Student: The target is a DUF4265 domain-containing protein: MSKKYVVHEDPVVRTAGQYIAMADLAPFGFPDLWEQIWLGRREDGLFVMQCVPFRIYGLNLFDVVRLDEDDMLVEVVEKGGHRTLRALLEAGLAPQVFDEVAGGIAAQARSAGFALEWSGDRHAAIDVPGDGDSASLVAFMDAHEGAGTLFWEWSDAEPFQAPQRGTAC

The starting nanobody is: EVQLVESGGGVVQPGGSLRLSCAASGFTLGIAAIYWYRQAAGIERELIASIRPYGETKYVDSVKGRFTISRDNSENTMYLQMNSLRAEDTGLYYCATPKLDFDDFSRVWGQGTLVTVSS

Co-folded model of the target and the binder:
């Protein structure tokens, strides 16, 4: 019943003075889970995404967002034009299969110029710029999905917007 | 906790139809990929159909045009409508979803439901 967190230990953007906020994953079926997000401050009081989200939908690297007074994500206010691929490696893979799949994802992402983050050793979040060519990476992941060694998805959805709060007391 | 329960299997003649159900609890169907696998005697499970969070469906060639995935978010249940069944469709049918935990990833499986196509 304690709140649990998805954290970005190695966010793809590293700058001095980064801002840390939280996103509530309850809208996605995880009522006790938050994702820690890394942001860059903008002069107008808005924030730019500086990590590749693992679990939240409708939010991508370089999207512009607004926070509430508690530093919780409220909404995406501008799209940055990026998309996110996620890959989830099957538990219990033989070591050689694990190395092939994880290494292949990393190699395909690097070859395409896509940044990526890992949550543990089995969950990858991969940034795809608007002009990025993901065909080779998707074909690789499709083959392994068919073999049952991973699941993958685009995290596309309507731009994130926190549920409207009830009246404060 | 994420749980999946398959139902709707049975015995049917070639050319017949069955509708399988995959009842989910612990998550909302509209945000997770759900997969159908089948396993014939003596072979490994094969992925046959999937539906993505945005409603995109995919099918292997052997079932394309005969099987249809759908969901009912009010009942948190996914369905596999199987038409024009053939003897080679006989097997144990499973639904599955990727479940993320904080420190681990695992695939959540149902128990399976048996489909037998025989004359």
């Amino acid at each position: 019943m304690s709140k649990k967190y998805v954290v970005h230990e190695d966010p793809v953007v590293r700058t001095a003075g980064q801002y840390i906020a939280m996103a509530d994953l309850a809208p996605f079926g995880f009522p006790d889970l938050w994702e820690q997000i890394w942001l860059g401050r903008r002069e107008d009081g808005l924030f730019v995404m500086q990590c590749v989200p693992f679990r939240i939908y409708g939010l991508n690297l370089f999207d512009v967002v607004r926070l509430d007074e508690d530093d919780m994500l409220v909404e995406v206010v501008e799209k940055g034009g990026h998309r996110t691929l996620r890959a989830l490696l099957e538990a219990g893979l033989a070591p050689q299969v694990f190395d092939e799949v994880a290494g292949g994802i990393a190699a395909q992402a690097r070859s395409a110029g896509f940044a990526l983050e890992w949550s543990g050793d089995r969950h990858a979040a991969i940034d795809v710029p608007g002009d990025g060519d993901s065909a080779s990476l998707v074909a690789f992941m499709d083959a392994h999905e068919g073999a049952g060694t991973l699941f993958w998805e685009w995290s596309d959805a309507e731009p994130f917007q926190a549920p409207q709060r009830g009246t404060a007391c | 906790e994420v749980q999946l329960v398959e139902s709707g299997g049975g015995v049917v003649q070639p050319g017949g139809s069955l509708r399988l159900s995959c009842a989910a609890s612990g998550f909302t169907l509209g945000i997770a990929a759900i997969y159908w696998y089948r396993q014939a005697a003596g072979i490994e499970r094969e992925l046959i159909a999937s539906i993505r969070p945005y409603g995109e469906t995919k099918y292997v060639d052997s079932v394309k045009g005969r099987f249809t995935i759908s969901r009912d978010n009010s009942e948190n249940t996914m369905y596999l409508q199987m038409n024009s069944l053939r003897a080679e469709d006989t097997g144990l049918y499973y639904c599955a979803t990727p479940k993320l935990d904080f420190d681990d990833f695992s695939r959540v499986w149902g128990q399976g439901t048996l489909v037998t196509v025989s004359s």

All structures and binding effects here are model predictions, so experiments could disagree.

Would you expect R52Y, in the binder's CDR2, to help engagement?

Tutor: R52 has no reliable contacts, since the starting design has no settled pose. No, the replacement should hinder engagement. The mutant cannot be placed either, leaving the cause unclear.

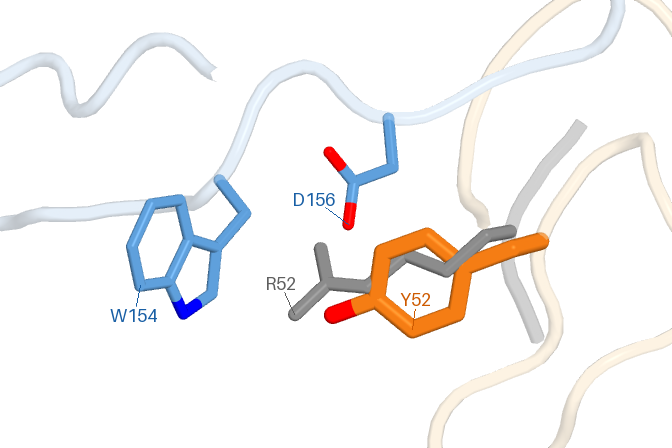
R52Y near target W154 and D156, with the old binder overlaid on the new pose (old side chain gray, new orange, target blue). Only one of the repeated predictions is pictured each time, with dashes for its possible hydrogen bonds; the discussion ignores those that don't recur across predictions.

Student: I need at least the starting design's performance. Does Y54A+L100I+F102G clear that bar?

Tutor: These CDR2 and CDR3 residues have no known partners. No, it is predicted to fall short, and its pose is too uncertain to say why.

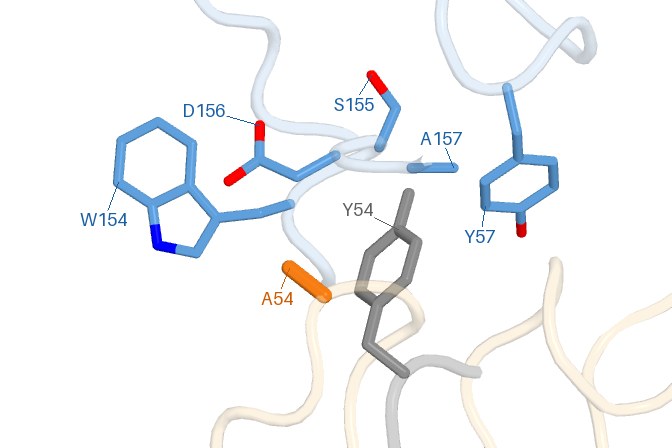
Y54A near target Y57, W154 and A157.

Student: How would you classify R52E's effect on affinity?

Tutor: Again the arginine's contacts are unknown. The prediction is affinity-reducing, with no dependable structure to explain the cost of reversing the charge.

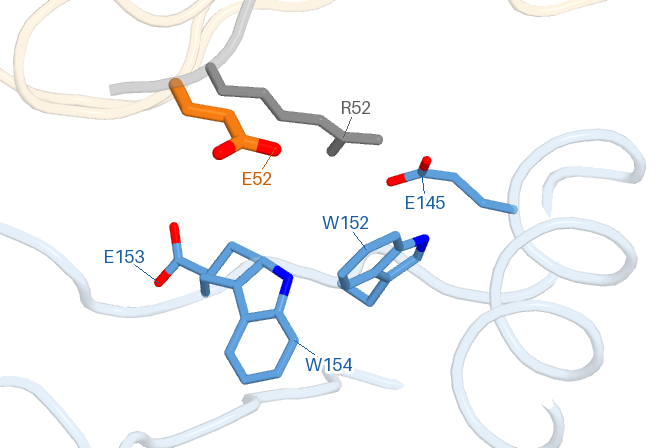
R52E near target E145, W152 and E153.

Student: Good or bad for binding: F102R?

Tutor: This CDR3 phenylalanine has no assignable contacts. Bad, as modelled. The placement remains unresolved, and we keep the starting design.

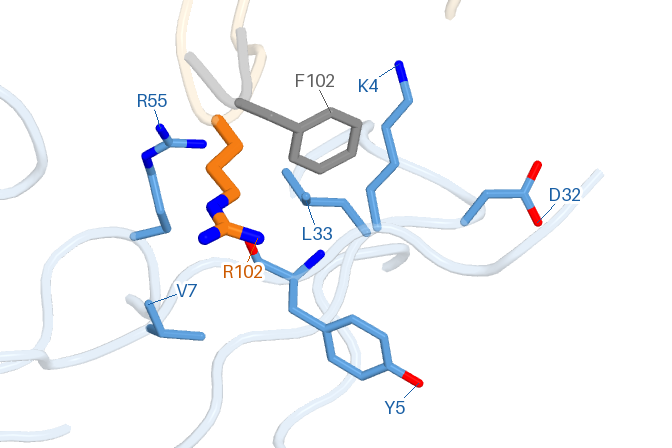
F102R near target Y5, L33 and R55.

Student: Would you expect R52K+P98V+L100I to help?

Tutor: None of the old residues has established partners. Yes, it should help, and this becomes the working design. A defined pose emerges: binder K52 forms a salt bridge with target E145 and hydrogen-bonds to the W152 backbone. All three new residues pack against target F151, and I100 also meets target L88. Charge pairing beside a hydrophobic patch plausibly anchors the binder, though no single replacement can take the credit.

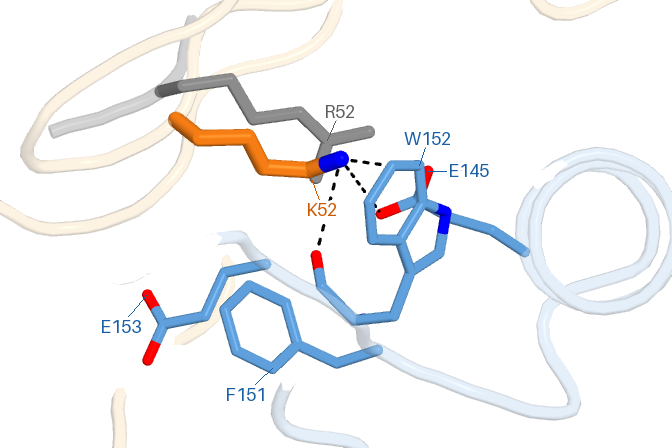
R52K near target E145, F151 and W152.

Student: Does I31N+Y54A+E56N+F102G at least match the working design?

Tutor: Binder I31 touches target F28, Y54 touches target F28, Y57 and A157, and F102 lies against target K4, Y5, V6 and L33. Binder E56 has no consistent partner. No, the mutant is predicted to fall short, and the pose becomes uncertain. Losing several nonpolar contacts together may be responsible, but their effects cannot be separated.

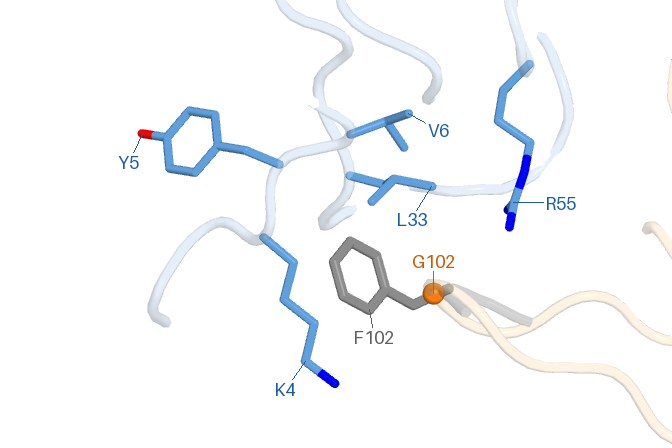
F102G near target K4, Y5, V6 and L33.

Student: Classify D104V for me.

Tutor: Binder D104, in CDR3, only grazes target A91 and R122. The replacement is computed to be affinity-enhancing, so we keep it. Valine merely brushes A91, so contacts do not explain the gain. Perhaps it helps to remove a charge that lacked a firm partner.

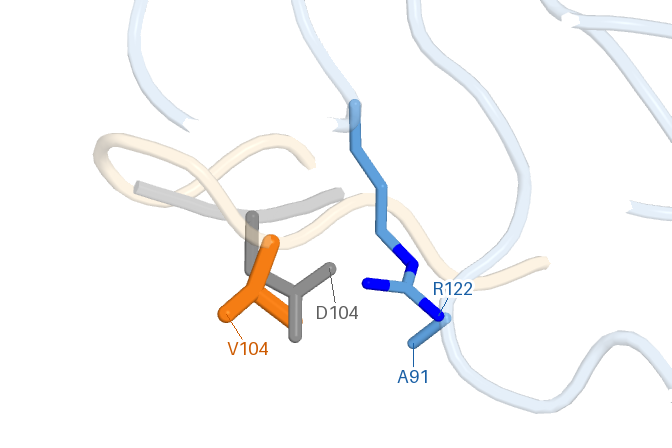
D104V near target A91 and R122.

Student: Is A33F good or bad for binding?

Tutor: Binder A33, in CDR1, touches only target F151. Good, with a large predicted gain, and it joins the working design. The phenylalanine reaches target L88, F151, W152 and E153. Binder Y35, P53 and F105 also gain packing against target F151, E153 and R122, respectively. The ring probably fills space over the target's strands that alanine left empty, helping all three loops settle.

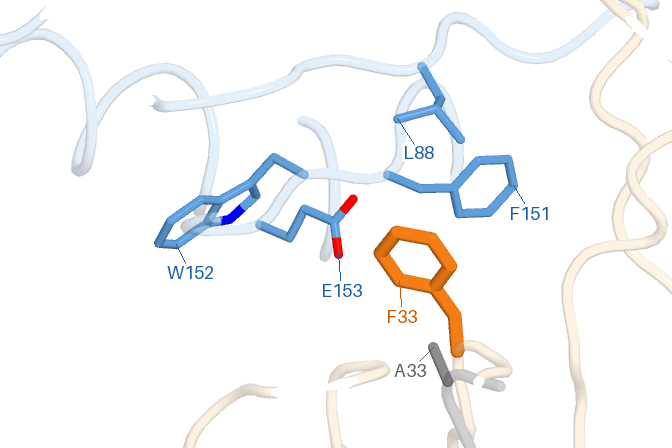
A33F near target L88, F151, W152 and E153.

Student: Should Y54A+E56Q+D103N+S106T help engagement?

Tutor: In CDR2, Y54 rests on target F28, Y57 and A157, while E56 lacks a lasting contact. In CDR3, D103 skims target R55 and R122, and S106 skims target E90 and A91. Yes, it should help, and all four carry forward.

Binder Q56 hydrogen-bonds to the target's D156 backbone, and N103 to target R55 and S119, including the latter's backbone. A54 retains only target Y57, and T106 stays peripheral. Binder L47 and K58 gain packing on target E145 and D142, respectively, while F102 loses target K4. The new amide hydrogen bonds may outweigh the lost packing, though no replacement is isolated.

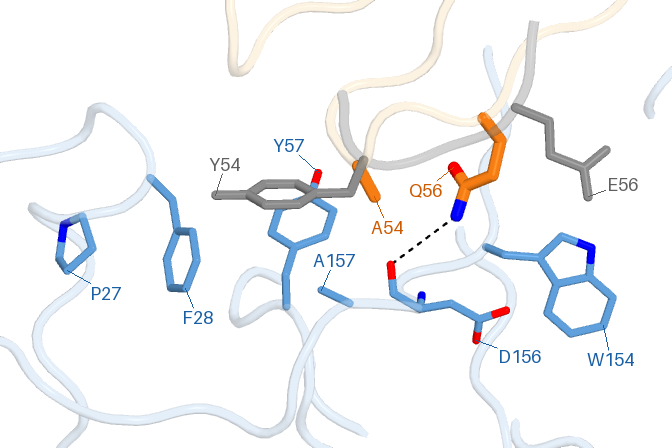
Y54A+E56Q near target F28, Y57, D156 and A157.

Student: I need something no worse than the working design. Does V104L qualify?

Tutor: Binder V104 hardly reaches target A91. Yes, it is a predicted match, but without a gain we keep valine. Leucine also just grazes A91, and binder K58 loses its packing on target D142. The extra carbon seems to find nothing useful to fill.

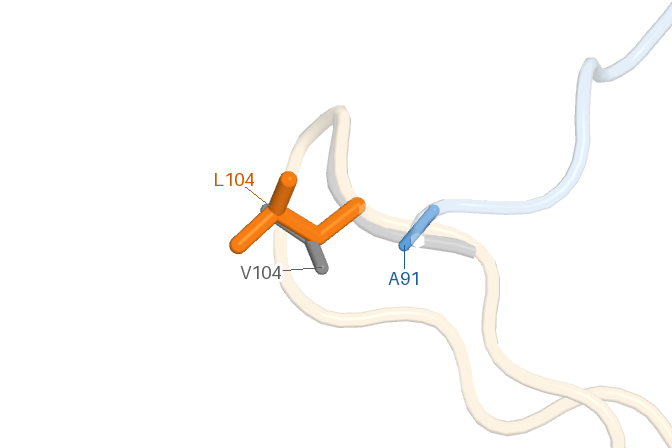
V104L near target A91.

Student: Is P53L+F102Y+F105L+R107T affinity-enhancing, affinity-reducing or neutral?

Tutor: Binder P53 sits against target Y57 and E153, and F102 against target Y5 and L33. Binder F105 contacts target L88, R122, H123 and F151, with a backbone hydrogen bond to A91. Binder R107 covers target G148 and F151, and its backbone bonds to E90.

The prediction is strongly affinity-reducing. On the target, L105 touches only L88 and E90, T107 engages only E90, and L53 trades its packing for a backbone hydrogen bond to E153. Binder Y102 preserves the old ring's contacts. Binder N103 loses two hydrogen bonds, although Y37 gains one. Thinner packing around target F151 and H123 is a plausible cause.

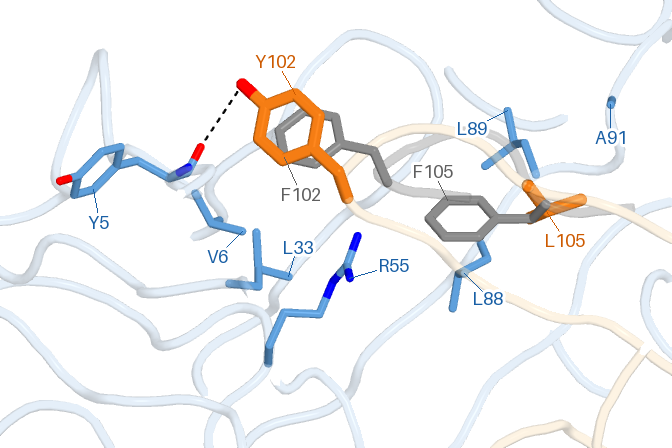
F105L+F102Y near target Y5, L33, L88 and A91.

Student: Good or bad: N103L?

Tutor: Binder N103 hydrogen-bonds to target R55 and S119. Neither, as computed, so asparagine stays. Leucine loses those bonds but still packs on S119. Binder F102 regains target K4 and R107 bonds to the target's G148 backbone, while F105 loses target F151. These shifts may cancel, or the original bonds may offer little over bonding to water.

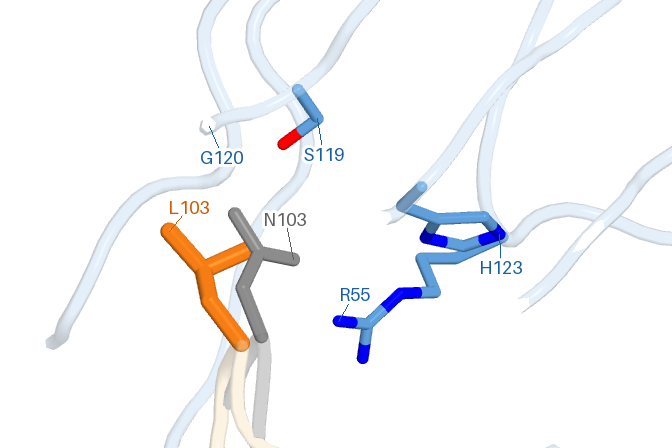
N103L near target R55 and S119.

Student: Would you expect L29V+D101E+F102G to help?

Tutor: Binder L29 and D101 have no persistent partners. F102 packs against target Y5 and L33, and its backbone bonds to target R55. No, predicted engagement seems unaffected, and the working design stands. Glycine keeps the backbone bond, though the ring's packing disappears and binder I31 loses target G29. That suggests the ring is dispensable in this design.

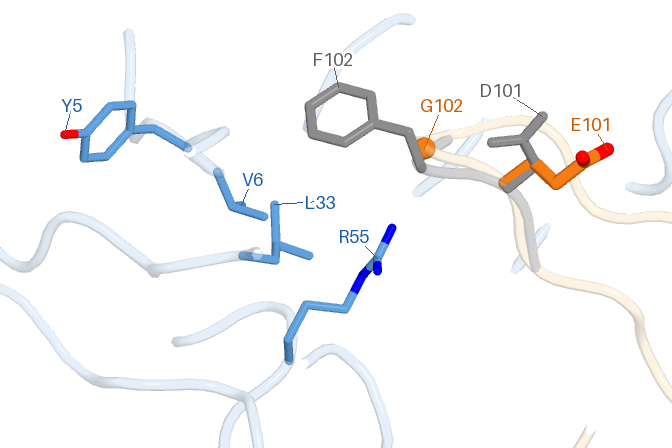
F102G+D101E near target Y5, L33 and R55.

Student: Does Y35M+V98M+F102T+R107F clear the working design's bar?

Tutor: Binder Y35, V98 and R107 all touch target F151, Y35 also hydrogen-bonds to target E145, and F102 rests on target Y5 and L33. No, it is predicted to fall far short, with no trustworthy pose. Since position 102 tolerated glycine, disruption around target F151 and E145 is the likelier cause.

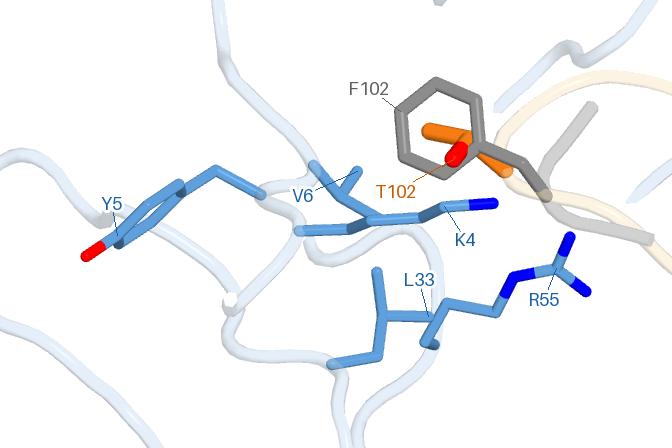
F102T near target Y5, L33 and R55.

Student: How would you classify I31F+F33I+Y35S+K52I?

Tutor: Binder I31 touches target F28 and G29, F33 covers the target's F151 patch, and Y35 and K52 both hold target E145. It is modelled as strongly affinity-reducing, and the binder can no longer be placed reliably. Removing both polar partners of E145 along with the ring at 33 probably undermines the core.

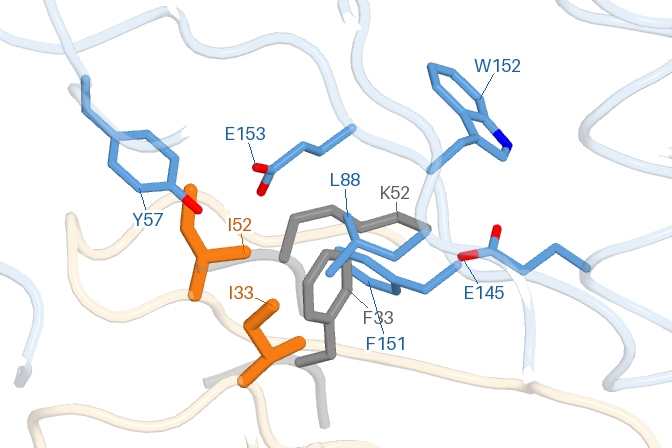
F33I+K52I near target L88, E145, F151 and W152.

Student: Good or bad for binding: Y35A+K52L+P53I+F105W?

Tutor: Binder Y35 and K52 bond to target E145, P53 meets target Y57 and E153, and F105 sits among target L88, R122, H123 and F151. Bad, by a large predicted margin, with no clear pose. Both polar partners of E145 are gone again, and tryptophan may crowd its site, but neither explanation is tested alone.

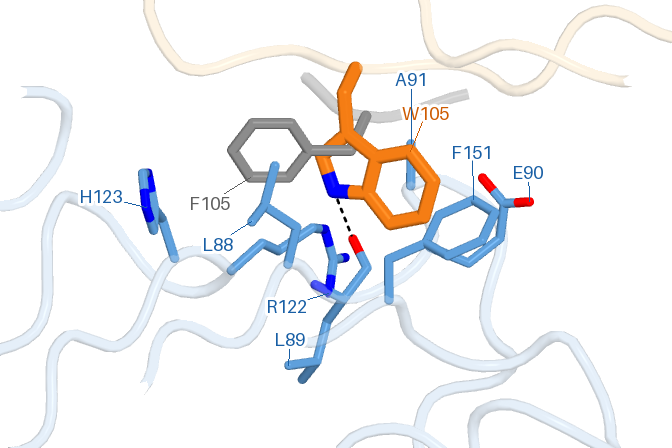
F105W near target L88, R122, H123 and F151.

Student: Which design comes out best overall?

Tutor: The one carrying A33F+R52K+Y54A+E56Q+P98V+L100I+D103N+D104V+S106T. It has a confidently modelled interface and is predicted to bind far better than the start: EVQLVESGGGVVQPGGSLRLSCAASGFTLGIAFIYWYRQAAGIERELIASIKPAGQTKYVDSVKGRFTISRDNSENTMYLQMNSLRAEDTGLYYCATVKIDFNVFTRVWGQGTLVTVSS

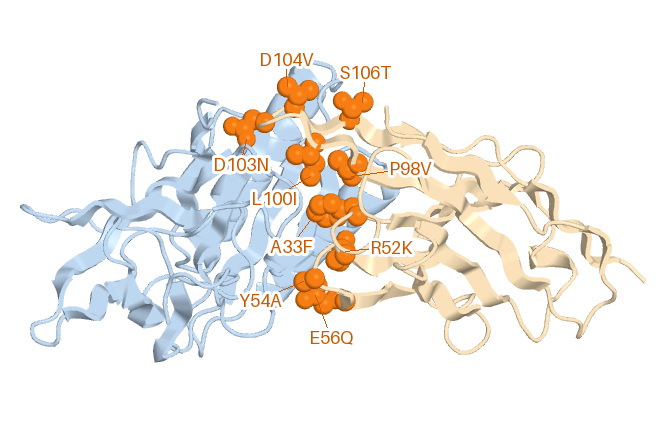
The final complex, with the target pale blue, the binder pale orange and the changed side chains as orange spheres.

Student: What does this target want from a binder?

Tutor: The predictions favor hydrophobic cover over target F151 and L88. The clearest evidence is for an aromatic ring at binder position 33, accompanied by compact V98, aromatic F105 and the long side chain of R107. Beside that patch, they favor polar partners for target E145: lysine at binder position 52 and tyrosine at 35. Binder I31, P53 and Q56 add surrounding packing or hydrogen bonding. Support for these residues other than F33 comes from contacts and combined replacements.

The binder's edges look more forgiving. Position 104 does better with valine or leucine than aspartate, 103 accepts asparagine or leucine, and 102 can lose its ring once the core is established. Avoid glutamate or tyrosine at binder position 52, and above all avoid combinations that strip target E145 of its polar partners or thin the packing around target F151.